Designing a nanobody against a frog C-type lectin domain

How does a binder grip a surface made almost entirely of loops? This site on the lectin domain of the Xenopus laevis C-type lectin domain family 3 member A homolog mixes acidic and basic side chains with glycines and hydrophobic residues. A partner must pair charges, cover nonpolar surface and satisfy backbone groups, all while competing with water.

Target sequence: IHKKCYLSFEETKHFHEANEDCIAKGGTLAIPRDSEENNALRDYGKKSLHGSGEFWLGINDMVNEGKFVDVNGVAITYFNWERIPKGGKRKNCALLNQASQGKWVDEVCRSLKKYICE

Starting nanobody: QVQLQESGGGLVQAGGSLRLSCAASAADFTFRYMGWYRQAPGKERAAAAAASLNGQTWAADSVKGRFTISRDNAKNTVYLQMNSLKPEDTAVYYCAAVVLDEDGIEYWGQGTQVTVSS

Co-folded model of the target and the binder:
Amino acid sequence: IHKKCYLSFEETKHFHEANEDCIAKGGTLAIPRDSEENNALRDYGKKSLHGSGEFWLGINDMVNEGKFVDVNGVAITYFNWERIPKGGKRKNCALLNQASQGKWVDEVCRSLKKYICE
Amino acid sequence: QVQLQESGGGLVQAGGSLRLSCAASAADFTFRYMGWYRQAPGKERAAAAAASLNGQTWAADSVKGRFTISRDNAKNTVYLQMNSLKPEDTAVYYCAAVVLDEDGIEYWGQGTQVTVSS
């Protein structure tokens, strides 16, 4: 039993394009709000994306470096970073990384990555 | 030309507390993140906690609720209050700071030993 409904997509997109696709389908890029949701999203992604390594989260610091917000611009309070984000070279968007058991990494928002809508 | 100076490490019995400090010297730099990594014997260095310039903080799940990070931006100093210490917290703790610039250059301290006896 999930408190959120997820849809996964193997097609890779830039962060903004992925979020726009989710919006068109009535949702947004997935935003884990606590460790329980993060683990559920990780497990869903592992099953639905066939153990693929990384997918977009609806989280970025594009407007204010070092201030991470969700796709609605609301500051977040839950973080699961694998390492301290560097932010350099325009790494302003967050991915969930299966190789680290669901830890987050920062990445260039124009990178092409799989995604999950919620 | 940034040097990070850690202090506050040492030997403590399980259940005890330590407070680490790390000050950046001689720098006109602004740091988007300041925080700590730790490296236990035989393990890879791992991020423990960080504080962003804008006040967002996070800590690894293994130390949440026990470690509290805080930051004094005027002094370019970050503090790690470590409570309820366990033998598995034994590690060299490295201060790290990420410059607020396009490259995201990361500076490291020399490390301070924390040893928790049972």
């Amino acid at each position: 039993i999930h408190k959120k409904c997820y849809l996964s997509f193997e097609e890779t997109k830039h962060f903004h394009e992925a979020n726009e696709d989710c919006i068109a389908k009535g949702g947004t890029l997935a935003i884990p709000r606590d460790s329980e949701e993060n683990n559920a999203l990780r497990d869903y992604g592992k099953k639905s994306l066939h153990g693929s390594g990384e997918f977009w989260l609806g989280i970025n610091d594009m407007v204010n470096e070092g201030k991470f917000v969700d796709v609605n611009g609301v500051a977040i309070t839950y973080f699961n970073w694998e390492r301290i984000p560097k932010g350099g070279k325009r790494k302003n968007c967050a991915l969930l990384n299966q190789a680290s058991q669901g830890k987050w990494v920062d990445e260039v928002c124009r990178s092409l990555k799989k995604y999950i809508c919620e | 030309q940034v040097q990070l100076q850690e202090s506050g490490g040492g030997l403590v019995q399980a259940g005890g507390s330590l407070r680490l400090s790390c000050a950046a010297s001689a720098a006109d730099f602004t740091f988007r993140y300041m925080g700590w990594y730790r490296q236990a014997p035989g393990k890879e260095r791992a991020a423990a906690a960080a504080a962003s310039l804008n006040g967002q903080t996070w800590a690894a799940d293994s130390v949440k609720g026990r470690f509290t990070i805080s930051r004094d931006n005027a002094k370019n100093t970050v503090y790690l209050q470590m409570n309820s210490l366990k033998p598995e917290d034994t590690a060299v703790y490295y201060c790290a700071a990420v410059v607020l610039d396009e490259d995201g250059i990361e500076y490291w301290g020399q490390g301070t030993q924390v040893t928790v006896s049972s």

Residues are numbered sequentially along each chain, without an antibody numbering scheme. All structures and changes in binding described here are computational predictions, not experimental observations. Every mutation is in the nanobody, and each variant is built on and compared with the incumbent, the best design so far.

1. G35N, in CDR1, ranks far worse. The original glycine only grazes target I84, and with asparagine the model cannot place the binder reliably. There may be little room for a side chain here, particularly a polar one beside a hydrophobic residue.

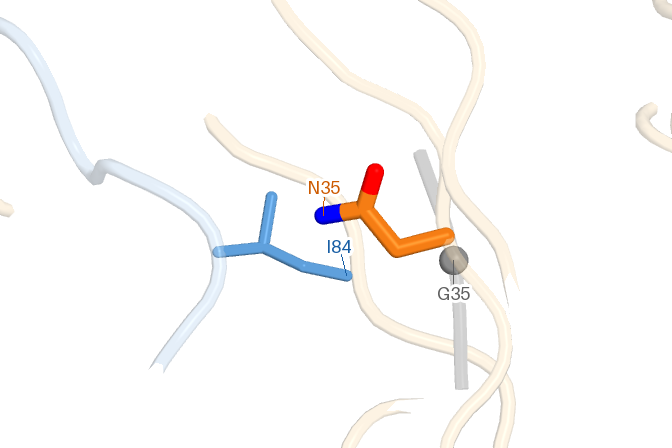
G35N near target I84, with the old side chain gray, the new one orange and target residues blue. Dashes in these pictures mark polar contacts in a single prediction; the text goes by what most predictions agree on, which may be fewer bonds.

2. Q56N with W58K, both in CDR2, also ranks far worse. In the incumbent, Q56 lies against target K67 and F79 and hydrogen bonds to the backbone of F68 and I76, while W58 covers target F79, W81, R83 and I84. The variant has no dependable binding mode. Shortening the amide and replacing a ring with a charge could each be responsible.

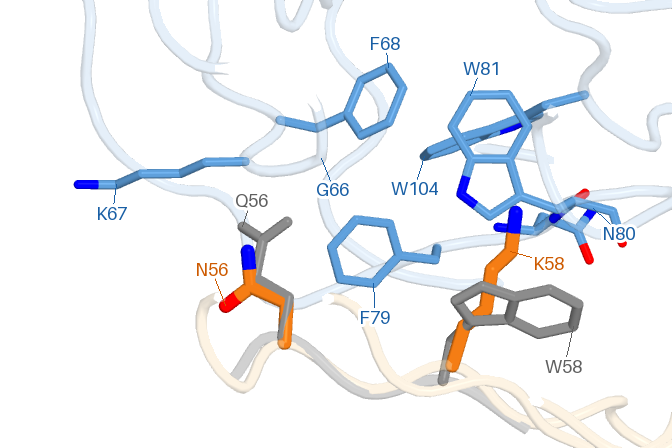
Q56N and W58K laid onto the earlier design's pose, near target K67, F68, F79 and W81.

3. Q56I with W58M ranks far worse, and its placement is uncertain. Isoleucine cannot make glutamine's side-chain hydrogen bonds, and methionine lacks tryptophan's flat face. Hydrophobicity alone seems insufficient for this pair.

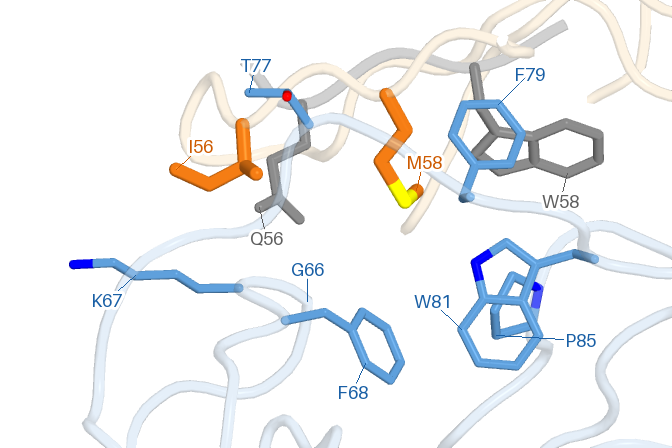
Q56I and W58M near target K67, F68, F79 and W81.

4. Combining T57V in CDR2 with V98W in CDR3 gives a variant that ranks far worse. T57 brushes target F79 and V98 rests against target K86, but no trustworthy complex emerges after the change. Crowding by tryptophan is plausible, although the lost threonine hydroxyl could also matter.

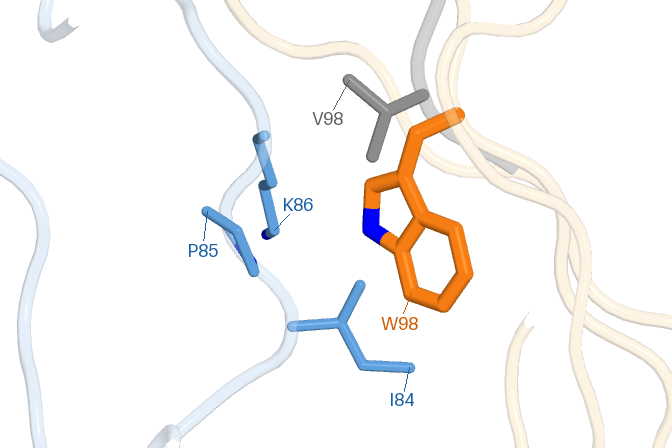
V98W beside target I84, P85 and K86.

5. Y33W in CDR1 with V98I ranks about level with the incumbent. The larger ring keeps target I84 and P85 and trades G66 for F68, while I98 touches target I84 as well as K86. The added nonpolar contact brings no net gain, and the starting design stays.

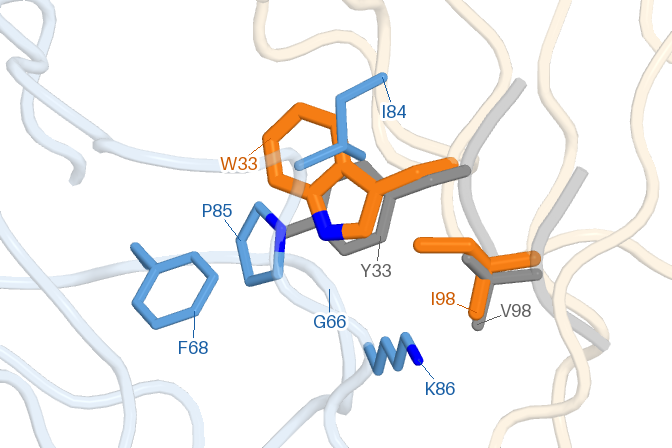
Y33W and V98I among target G66, F68, I84, P85 and K86.

6. N54R, in CDR2, ranks better. Asparagine touches only target K67, whereas arginine also lies along G66 and hydrogen bonds to the backbone of E65. Binder R32 gains packing against E65 too. The longer side chain probably helps by reaching more of this loop. N54R is carried forward.

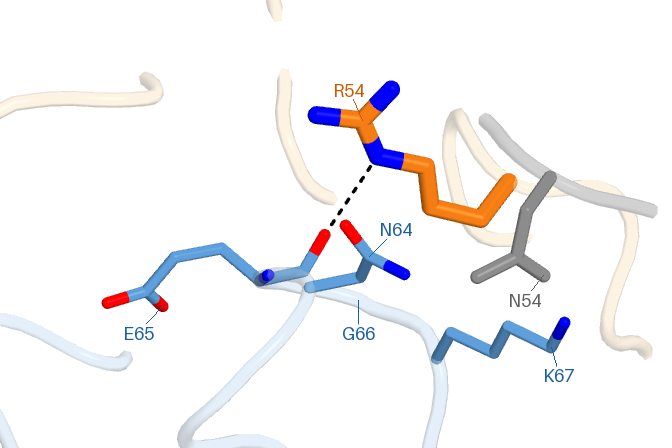
N54R beside target N64, E65, G66 and K67.

7. R32K, in CDR1, ranks better. Arginine forms a salt bridge with target E65 and hydrogen bonds to the backbone of K86 and G87. Lysine bridges to both D61 and E65, bonds to the G88 backbone instead, and nestles against G66 and G88. Its compact charged tip may fit better between the acids.

CDR3 contacts shift too: L100 meets target K89, D101 replaces E102 in bonding to the K89 backbone, D103 pairs with target R90, and E106 loses its packing against target K86. This variant becomes the incumbent.

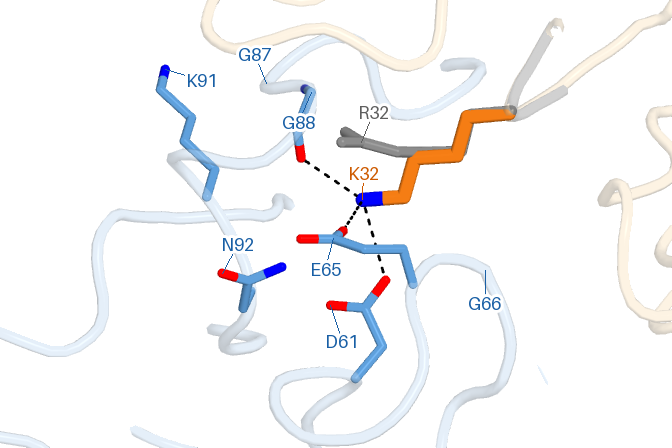
R32K among target D61, E65, G66, G87 and G88.

8. R54H together with D103P, in CDR3, ranks far worse. Histidine retains arginine's contacts, but proline gives up the salt bridge to target R90 and sits against G88. Binder K32 loses its hold on G88, and binder S52 its packing on target G66. The lost charge and a constrained CDR3 backbone are plausible causes, though neither mutation is isolated.

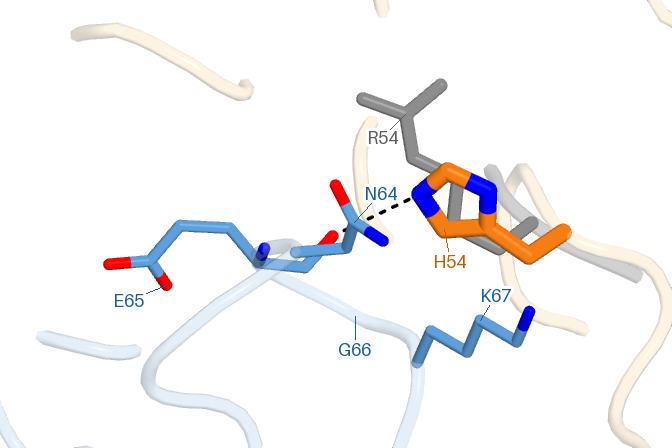
R54H beside target N64, E65, G66 and K67.

9. On its own, W58L ranks far worse. With leucine replacing the ring that spans target F79, W81, R83 and I84, the model finds no convincing fit. A branched aliphatic side chain apparently cannot cover this broad patch.

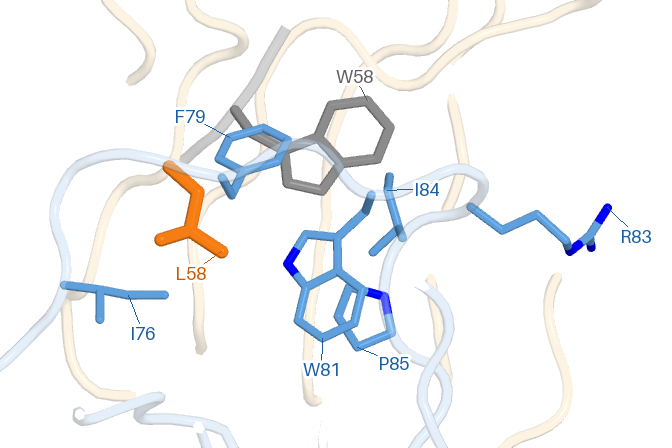
W58L facing target F79, W81, R83, I84 and P85.

10. L53Y, in CDR2, ranks worse. Leucine skims target E65 and G66, and tyrosine skims only E65. Such faint contacts do not explain the decline.

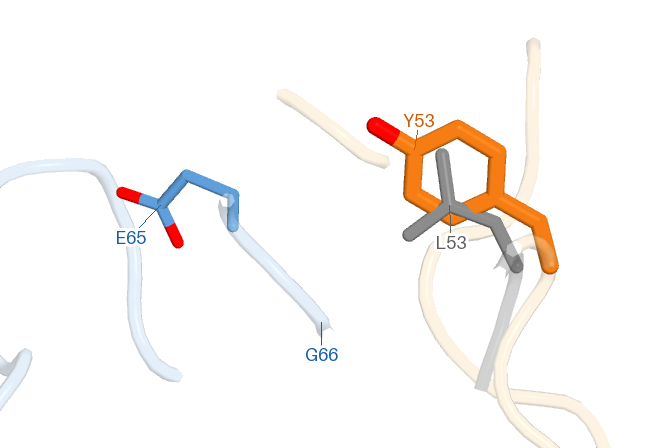
L53Y near target E65 and G66.

11. L100I, in CDR3, ranks worse. Leucine touches target E65 and K89, but its isomer keeps only E65. Binder K32 also loses its packing against target G88, and binder D103 its salt bridge to R90. Branching nearer the backbone may disturb how CDR3 meets this loop.

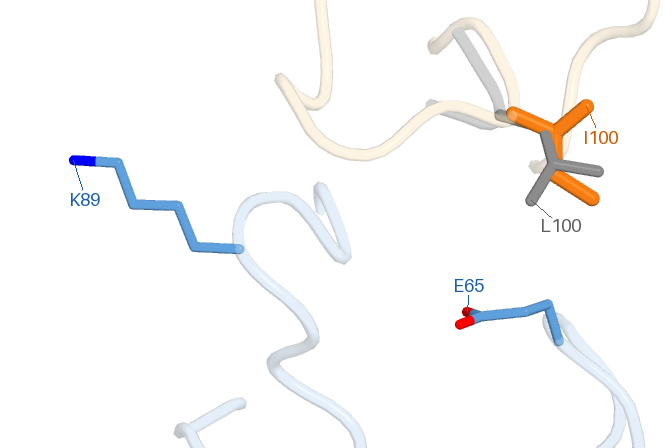
L100I with target E65 and K89.

12. Y33H with R54W leaves the ranking essentially unchanged. H33 keeps target I84 and P85 and adds G66. W54 loses arginine's hydrogen bond but spreads along target N64 through K67. Meanwhile, binder K32 lets go of D61 and G88 and bonds to the K86 backbone. Gains and losses may cancel, and the incumbent stays.

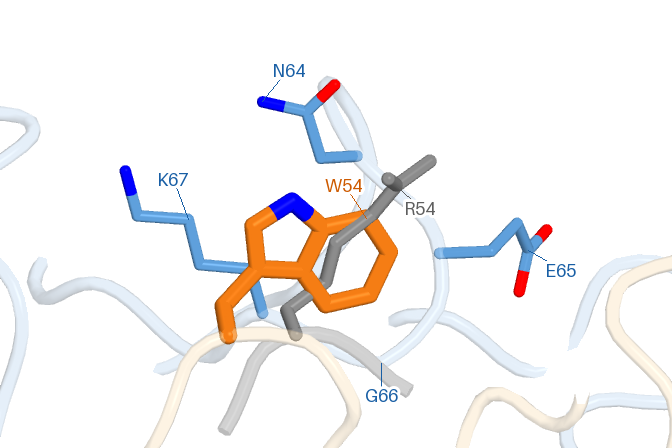
R54W alongside target N64, E65, G66 and K67.

13. With L53G, the design ranks far worse. Leucine's light touch on target E65 and G66 disappears, as do binder K32's packing against G88 and binder D103's salt bridge to R90. Since tyrosine also falls short here, leucine may support the binder's loops in a way its direct contacts do not reveal.

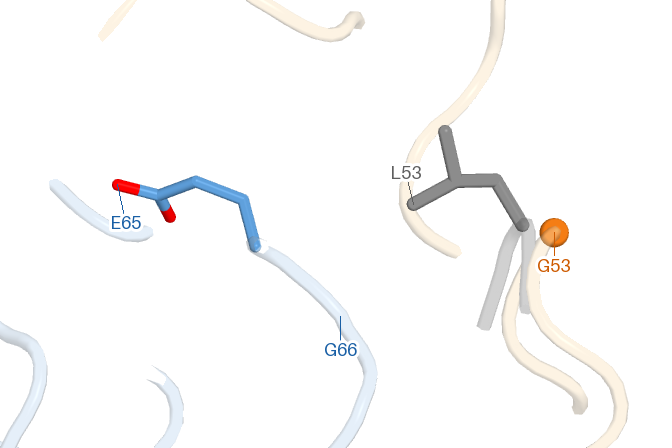
L53G near target E65 and G66.

14. W58F ranks about the same as the incumbent and is not adopted. Phenylalanine keeps target F79, W81 and I84, exchanging R83 for P85. Set beside the leucine result, this suggests that a flat aromatic face matters more than tryptophan's full size.

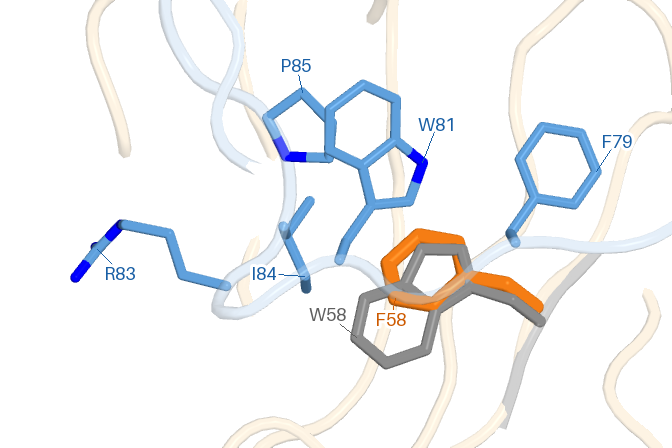
W58F facing target F79, W81, R83, I84 and P85.

15. The pair Y33R and D103Y ranks far worse, leaving the complex poorly defined. One mutation puts a charge where a ring rests on target I84 and P85, and the other removes the acid paired with target R90. Either could be costly.

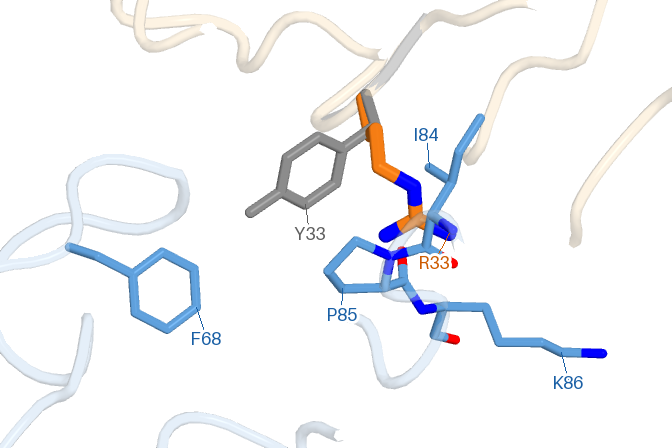
Y33R laid onto the earlier design's pose, near target F68, I84, P85 and K86.

16. Y33W with I105T, in CDR3, ranks better and becomes the incumbent. Tyrosine touches target I84 and P85, and tryptophan extends to F68 and W81, although binder K32 loses its packing against E65. Position 105 makes no persistent target contact before or after. Fuller hydrophobic coverage is an appealing explanation, but Y33W brought no net gain alongside V98I in an earlier background, and I105T could act indirectly.

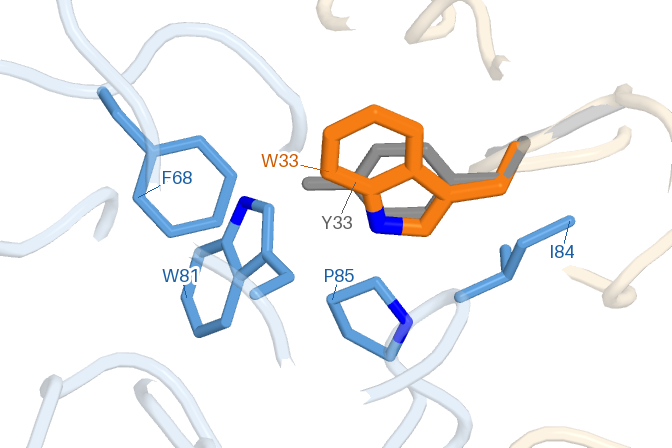
Y33W against target F68, W81, I84 and P85.

17. R54V ranks far worse. In this incumbent, arginine hydrogen bonds to target N64 and lies along N64, G66 and K67, while valine reaches only K67. Binder K32 also loses D61, G66 and its bond to G88, bonding to the K86 backbone instead. Valine is probably too short to hold this loop, and it offers no polar group.

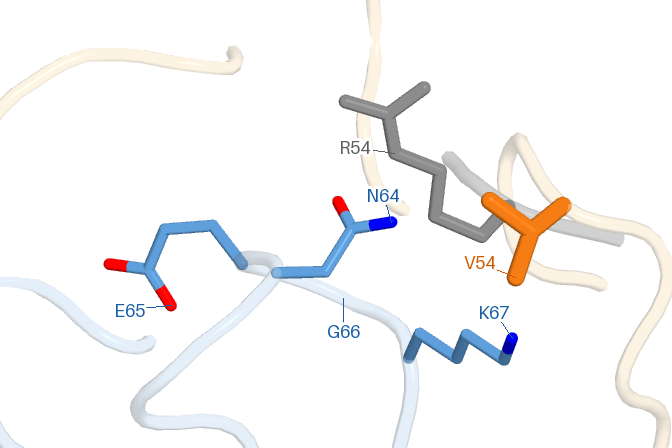
R54V beside target N64, E65, G66 and K67.

The best design overall is variant 16, carrying R32K, Y33W, N54R and I105T. It ranks far better than the start, and its interface is predicted with confidence.

Final nanobody: QVQLQESGGGLVQAGGSLRLSCAASAADFTFKWMGWYRQAPGKERAAAAAASLRGQTWAADSVKGRFTISRDNAKNTVYLQMNSLKPEDTAVYYCAAVVLDEDGTEYWGQGTQVTVSS

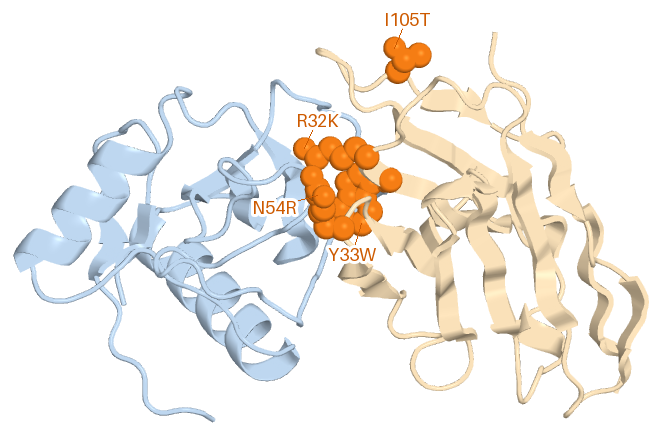
The whole final complex, with the target pale blue, the binder pale orange and side chains that differ from the start as orange spheres.

What does this target want? Over its hydrophobic residues F68, F79, W81, I84 and P85, the predictions favor aromatic faces: tryptophan or phenylalanine at binder position 58, and a ring at 33, tryptophan in the best design. At target D61 and E65 they favor binder K32, and along target N64 through K67 a far-reaching side chain at 54, with arginine the best supported.

Binder Y37, S52 and Q56 supply hydrogen bonds to the target backbone, though none is tested alone. In CDR3, L100 rests against target E65 and K89, the backbones of D101 and E102 bond to those of target K89 and R90, and the acids D103 and E106 meet target R90 and the R83 and K86 pair, respectively.

The predictions favor keeping G35, L53 and L100, and avoiding a nonaromatic residue at 58 or a short hydrophobic one at 54. More tentatively, because those mutations come in pairs, they disfavor replacing Q56 or D103, putting a charge at 33 or adding a bulky ring at 98.